Interviewer: The target is a polymerase nucleotidyl transferase domain-containing protein from Hyphomicrobiales: MRRDELIEGILAEADAIRALGATALYIFGSRARDEARDDSDLDAYVDVAPERFGLVELVRLEDLLKSALQIEVQLSTRDALHPRLRARIEREAVRVL

The starting binder is a nanobody: QLQLVESGGGLVQAGGSLRLSCTASGFTLIMGWFRQGPGKEREFVASIWRGGRYIYYADSVKGRFTISRDNAKNTLYLQMNSLKSEDTAVYYCATMGYDTDDEDMVGSEEYWGKGTRVTVSS

This is the structural model for those sequences.
């Protein structure tokens, strides 16, 4: 799946994504660089509203994206990104929502 | 690899109490408990953010279970009171976090323990 198709697929779910407590969604890694193989995972992180986002919302959001895109999704929050990698990930990330 | 080790499961009579623990080896932003009963899908039980302010419970356990965490020990707790046979399940610790020593950046930052078994007898 090309990056533009990924972005369109995510945007089609924007209301559902926001309803789960995400306030922004970013993609990074090989799919954000449009260099992914067909079997590559989607790497993503979200900004969240902690007053309405916990582990159940994380699991449901990951499942929503996997179902919508038909690819494996590796989902994190910004604050859970490893601190040694965070700056590089944030620099390469593409904001979708 | 961030490691999660649950303990405290066992056999208890209905109406009794049990306390589960889960110790993590890395940074844990959000921790929680899920459970899977016989022949059922895994279901959410409770979760707590690292700051302790944002706490969530499944409706089925509200008022009976209390989640807490001790960040100095990197340990999550679930105090289970007024246990019912319906609470019989394998209880899994889960977290959003990272291993402080692992620089693999690709993938979900969701981690799961192996589970601890709770059996509530009538």
């Amino acid at each position: 799946m090309r990056r533009d198709e990924l972005i369109e697929g995510i945007l089609a779910e924007a209301d559902a994504i926001r309803a789960l407590g995400a306030t922004a969604l970013y993609i990074f890694g090989s799919r954000a660089r449009d260099e992914a193989r067909d079997d590559s995972d989607l790497d993503a992180y979200v900004d969240v509203a902690p007053e309405r986002f916990g582990l159940v919302e994380l699991v449901r959001l990951e499942d929503l994206l996997k179902s919508a895109l038909q690819i494996e999704v590796q989902l994190s929050t910004r604050d859970a990104l490893h601190p040694r990698l965070r700056a590089r990930i944030e620099r390469e990330a593409v904001r979708v929502l | 690899q961030l490691q999660l080790v649950e303990s405290g499961g066992g056999l208890v009579q209905a109406g009794g109490s049990l306390r589960l623990s889960c110790t993590a080896s890395g940074f844990t932003l959000i921790m929680g408990w899920f459970r899977q009963g016989p022949g059922k899908e895994r279901e959410f039980v409770a979760s707590i953010w690292r700051g302790g302010r944002y706490i969530y419970y499944a409706d089925s356990v509200k008022g009976r279970f209390t989640i807490s965490r001790d960040n100095a020990k990197n340990t999550l707790y679930l105090q289970m009171n007024s246990l019912k046979s319906e609470d019989t399940a394998v209880y899994y610790c889960a977290t959003m976090g990272y291993d402080t020593d692992d620089e693999d950046m690709v993938g979900s930052e969701e981690y799961w323990g192996k589970g601890t078994r709770v059996t509530v007898s009538s």

Where do they meet?

Designer: The site includes the target's Pro50 to Gly54 loop, a helix bearing Leu55, Leu58 and Val59, and a stretch from Gln74 to Arg84. Numbering runs sequentially along each chain, not by an antibody scheme. All structures and binding changes here are computed, not measured.

Interviewer: Binder Phe27 and Thr100 graze target Asp79 and His82 respectively, and binder Asp99 has a backbone hydrogen bond to His82. Does Phe27Thr + Asp99Ser + Thr100Lys change the hold?

Designer: Yes, predicted binding is far worse, with no reliable placement on the target. Any of the three replacements could be responsible, and none is kept.

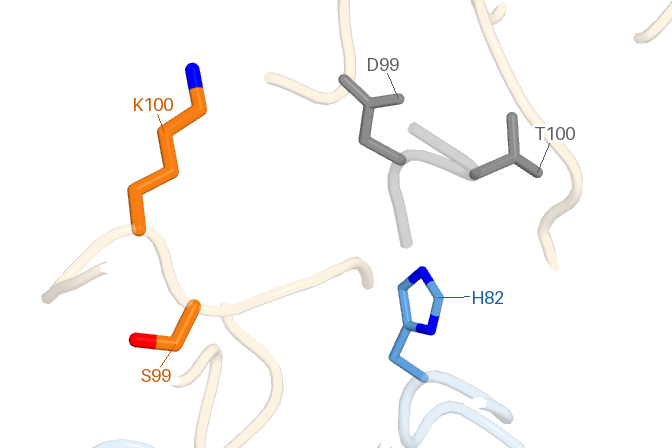
Asp99Ser and Thr100Lys are laid onto the earlier pose near target His82, with old side chains gray, new ones orange and target residues blue. Here and below, any dashes link polar atoms that lie close in one sampled model; the text follows the consensus of the predictions, so the two can differ.

Interviewer: Binder Tyr54 rests against target Pro50 and Glu51. Does Tyr54Asp retain, exceed or fall short of the starting design's binding?

Designer: It falls far short in the prediction, and the complex becomes uncertain. Losing the ring against Pro50 probably matters, and Glu51 may repel the new acid.

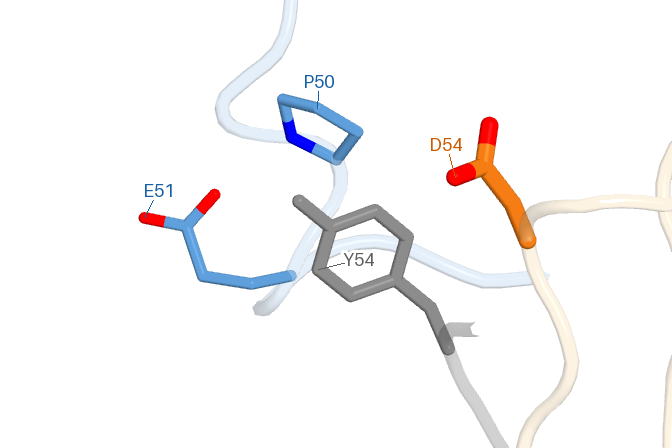
Tyr54Asp is shown with target Pro50 and Glu51.

Interviewer: Binder Met96 touches target Leu58, Ser76 and Ala80. Is Met96His worse at binding?

Designer: No, it is predicted to be far better, and becomes the best design so far. Histidine keeps those contacts and adds hydrogen bonds to target Thr77, including its backbone. Methionine's side chain is poorly suited to such bonds, which likely explains the gain, even though binder Asp99 loses its bond to target His82.

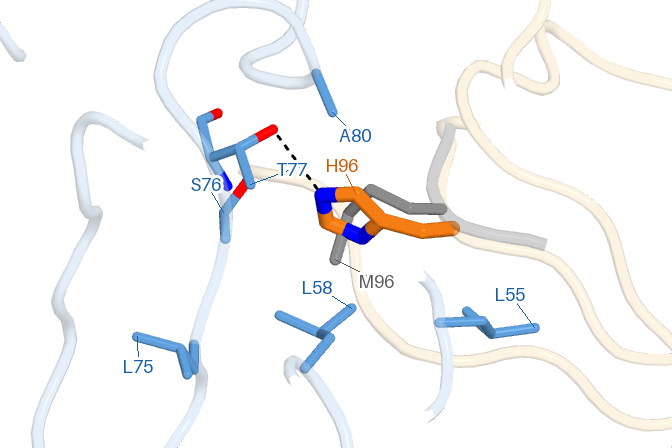
Met96His is shown with target Leu58, Ser76, Thr77 and Ala80.

Interviewer: With His96 carried forward, does Tyr54Leu, replacing the ring against target Pro50 and Glu51, alter the grip?

Designer: Yes, the modelled grip is much weaker, and no dependable arrangement emerges. Since both leucine and aspartate fail, the position seems to need something particular to tyrosine, perhaps its flat aromatic face.

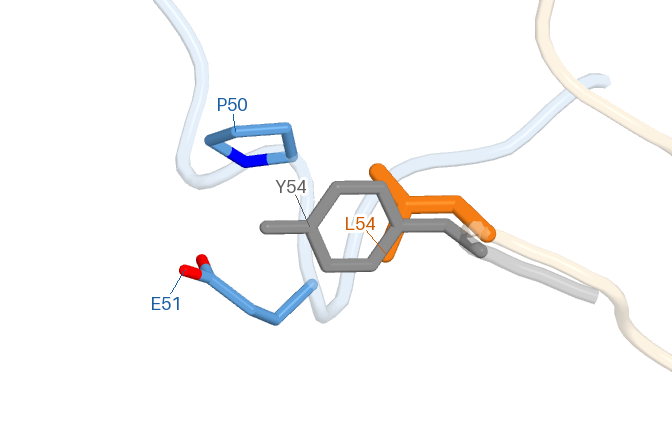
Tyr54Leu appears beside target Pro50 and Glu51.

Interviewer: Binder Glu110 lies against target Leu58 and Val59, near Glu62. How does Glu110Gly compare with the best design so far?

Designer: It exceeds it in predicted binding and is kept. Glycine makes no lasting target contact, while binder Asp99 and Thr100 gain backbone hydrogen bonds to target His82 and Arg84. The likely benefit is removing a negative charge from beside another acid and a hydrophobic patch.

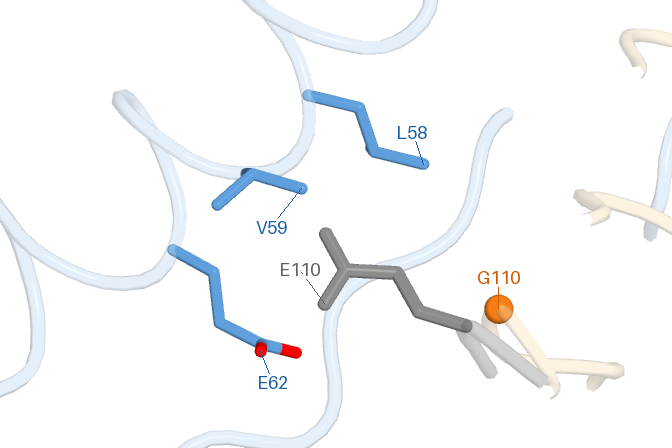
Glu110Gly is shown with target Leu58, Val59 and Glu62.

Interviewer: Binder Met105 only brushes target Phe28. Is Met105Ala worse?

Designer: No, it is computed to be about equivalent, and is not adopted. Alanine lightly touches target Leu85, and the binder trades those two backbone bonds for contacts with target Arg52 and Phe28. The methionine apparently contributes little.

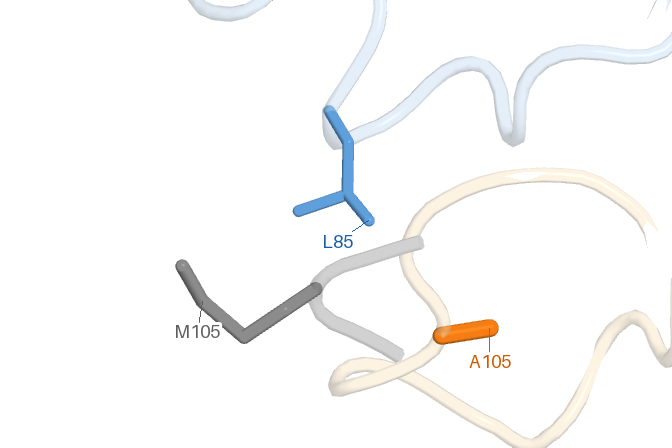
Met105Ala is shown near target Leu85, with the old binder laid onto the new pose.

Interviewer: Binder Trp49 nestles against target Val48, Pro50 and Phe53, and hydrogen-bonds to the Phe53 backbone. If we swap in Trp49Ile, does the binder hold differently?

Designer: Yes, it is expected to hold far less well, and cannot be placed with confidence. Isoleucine is hydrophobic too, but lacks the broad ring and NH donor that this spot probably needs.

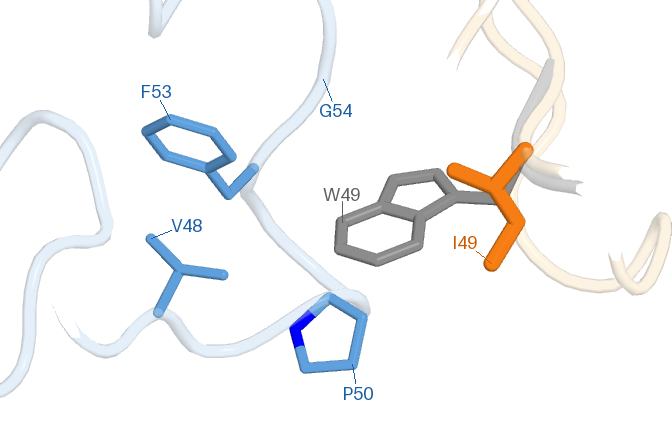
Trp49Ile is laid onto the earlier pose beside target Val48, Pro50, Phe53 and Gly54.

Interviewer: Binder Tyr56 hydrogen-bonds to the backbone of target Pro50, Glu51 and Arg52, and leans on Phe53 and Gly54. Does Tyr56Asp retain, exceed or fall short of the current binding?

Designer: It falls far short, with no convincing complex predicted. Aspartate is short and, when charged, cannot donate hydrogen bonds to backbone carbonyls, so it presumably neither bonds to this loop nor covers it.

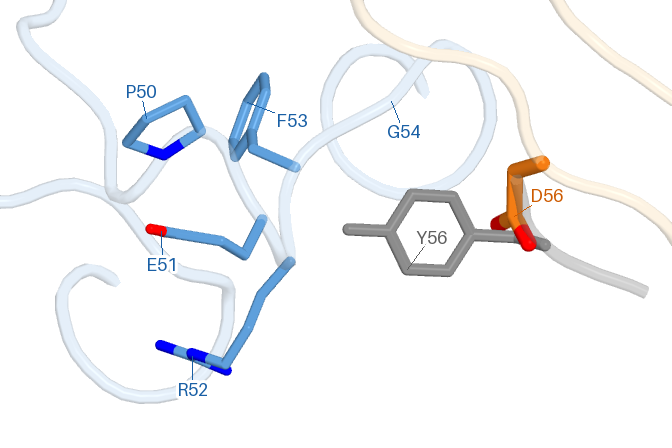
Tyr56Asp is shown along the target loop from Pro50 to Gly54.

Interviewer: Binder Val106 just reaches target Gln74. Is Val106Pro worse?

Designer: Yes, far worse by prediction, with the docking left uncertain. So faint a contact does not explain that. Proline restricts the backbone and removes its NH, which may distort the nanobody's long binding loop.

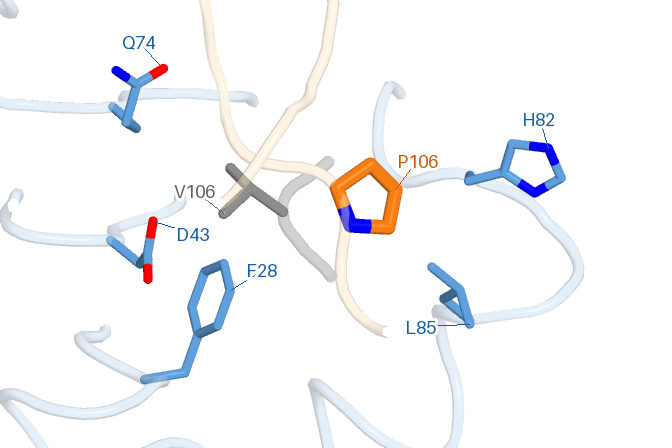
Val106Pro is shown with target Phe28, Gln74, His82 and Leu85.

Interviewer: Binder Glu103 forms a salt bridge with target Arg84, binder Asp104 has no stable partner, and Val106 still skims target Gln74. Does Glu103Leu + Asp104Leu + Val106Arg change the hold?

Designer: Not really; the predicted hold is about the same, and the set is not kept. Leu103 lies against target His82 and Arg84, Leu104 finds no steady contact, and Arg106 grazes target Gln74 and Leu75. The salt bridge looks dispensable, though gains and losses could be cancelling.

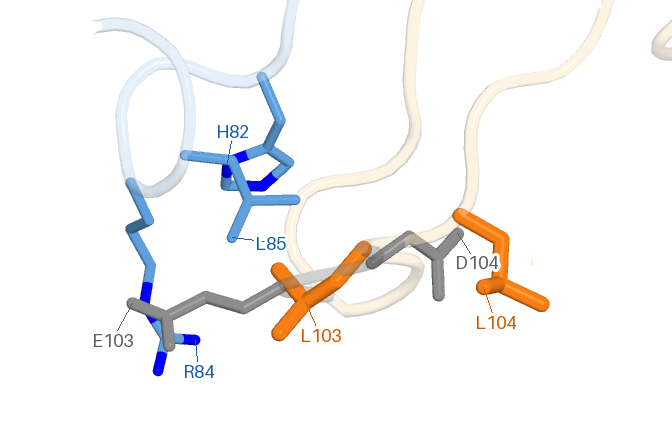
Glu103Leu and Asp104Leu are shown with target His82, Arg84 and Leu85.

Interviewer: Binder Gly110 has no regular target partner. Does Gly110Ile match, beat or trail the best design so far?

Designer: It roughly matches it in modelled binding, so glycine stays. Isoleucine reaches target Leu55, Leu58 and Val59 without a net gain, suggesting that losing the acid matters more than filling the space.

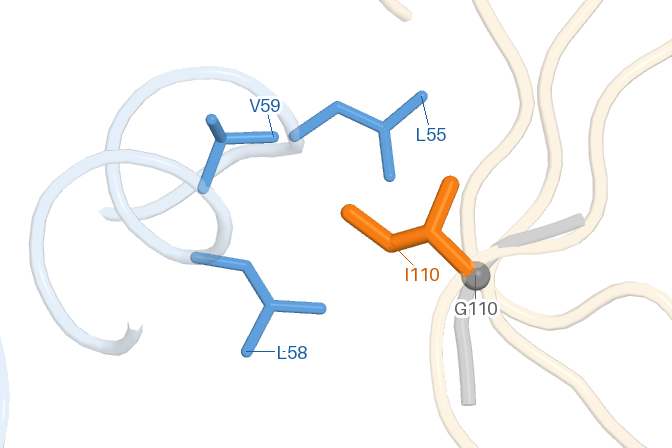
Gly110Ile is shown with target Leu55, Leu58 and Val59.

Interviewer: Back at binder Tyr56, which bonds to the target backbone from Pro50 to Arg52, is Tyr56His worse?

Designer: No, it is predicted to be about equal, and tyrosine stays. Histidine keeps the bond to target Pro50 and touches Glu51 and Phe53. Unlike aspartate, it offers a ring with a hydrogen bond donor, which seems sufficient.

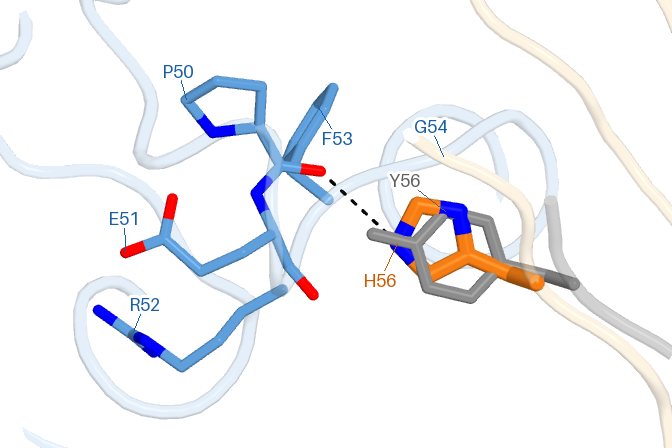
Tyr56His is shown beside target Pro50 through Gly54.

Interviewer: Binder His96 bonds to target Thr77 amid Leu58, Ser76 and Ala80. Does swapping in His96Tyr make a difference?

Designer: Yes, computed binding drops sharply, leaving no trustworthy pose. Tyrosine is probably too large for a space that accepts methionine and histidine, and unlikely to reproduce the Thr77 bonds.

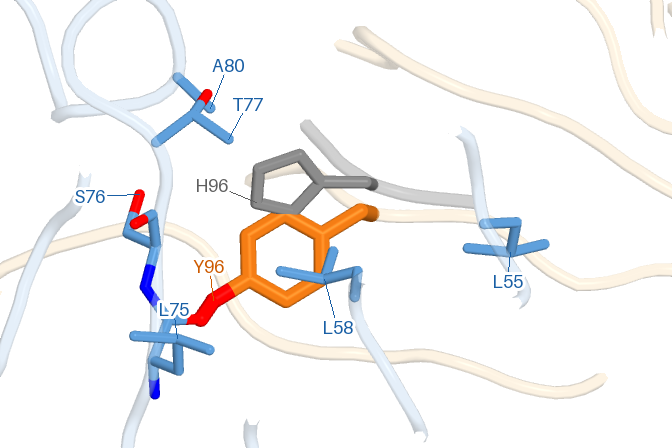
His96Tyr is shown with target Leu58, Ser76, Thr77 and Ala80.

Interviewer: Binder Met105 and Ser108 lightly touch target Phe28 and Leu75 respectively, while binder Gly110 has no steady contact. Does Met105Ala + Ser108Gly + Gly110Ile retain, exceed or fall short of the current binding?

Designer: It exceeds it in the prediction, and all three are carried forward. Ala105 brushes target His82 and Leu85, and Ile110 rests on target Leu58 and Val59. Binder Gly108 and Val106 form backbone-to-backbone hydrogen bonds with target Ala80 and His82 respectively. The replacements at 105 and 110 are each neutral alone, so glycine's flexibility may let the loop settle. But Ser108Gly is not tested alone and may depend on them.

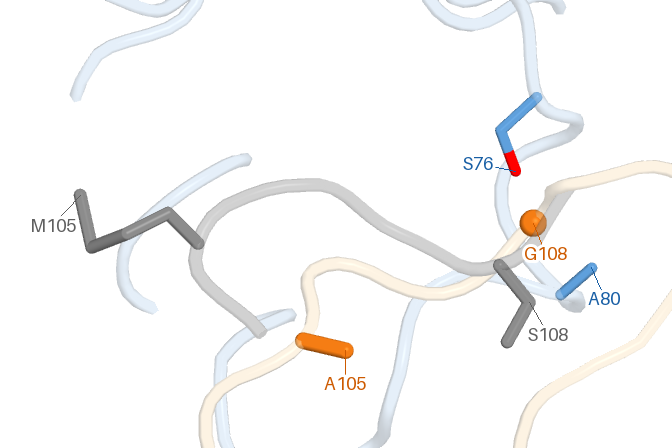
Met105Ala and Ser108Gly are shown with target Ser76 and Ala80, with the old binder laid onto the new pose.

Interviewer: Binder Asp102 makes glancing contact with target His82. Is Asp102Ser worse?

Designer: No, expected binding is much the same, so aspartate stays. Serine gains a backbone hydrogen bond to His82, which apparently adds little.

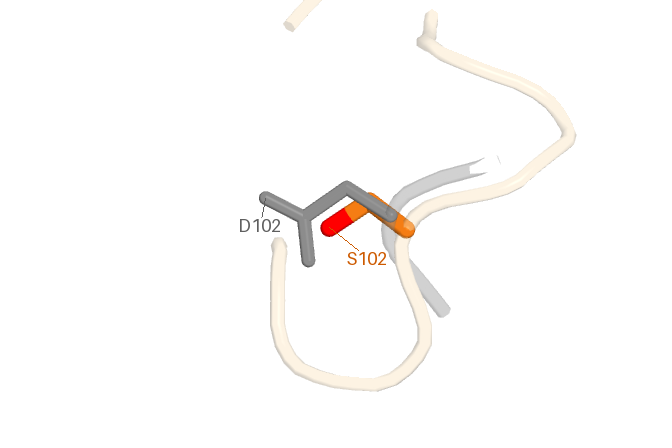
Asp102Ser is shown with no target residue close enough to be drawn.

Interviewer: Binder Ile30 sits against target Phe53 and Leu55. Does Ile30Tyr hold any differently?

Designer: Yes, its predicted hold is far weaker. Tyrosine keeps both contacts and adds target Gly54, but binder Trp49 loses target Val48, Pro50 and its bond to the Phe53 backbone. The larger ring likely disturbs the tryptophan's fit.

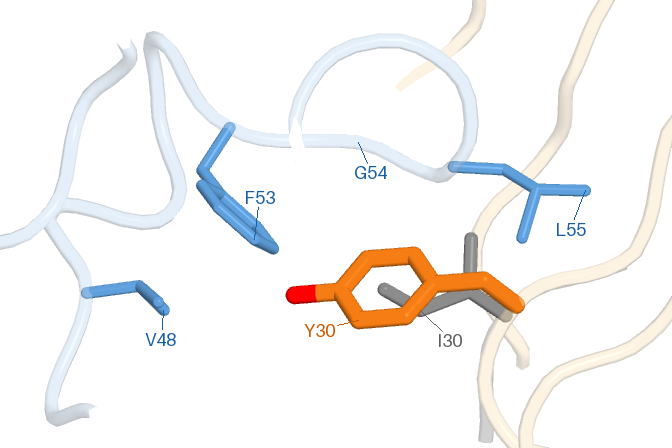
Ile30Tyr is shown with target Val48, Phe53, Gly54 and Leu55.

Interviewer: Which design ranks best overall?

Designer: The one carrying Met96His + Met105Ala + Ser108Gly + Glu110Ile relative to the start. It is predicted to bind far better, with a confidently modelled interface.

Its sequence is: QLQLVESGGGLVQAGGSLRLSCTASGFTLIMGWFRQGPGKEREFVASIWRGGRYIYYADSVKGRFTISRDNAKNTLYLQMNSLKSEDTAVYYCATHGYDTDDEDAVGGEIYWGKGTRVTVSS

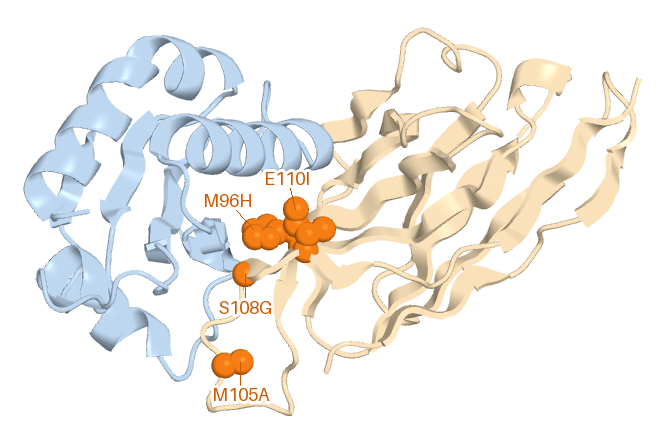
The whole complex shows the target in pale blue and the binder in pale orange, with side chains that differ from the start as orange spheres.

Interviewer: What does this target want from a binder?

Designer: Against the target's Pro50 to Gly54 loop, the predictions favor aromatic binder residues: tryptophan at 49, tyrosine at 54, and a ring that donates a hydrogen bond, tyrosine or histidine, at 56. They favor a compact hydrophobic isoleucine at 30, and histidine at 96 to bond with target Thr77. Position 110 does better uncharged, and glycine at 108, together with Ala105 and Ile110, appears to help the binder's backbone pair with target Ala80 and His82.

They disfavor stripping those aromatic rings, putting bulky tyrosine at 30 or 96, placing proline at 106, and leaving an acid at 110 beside target Glu62.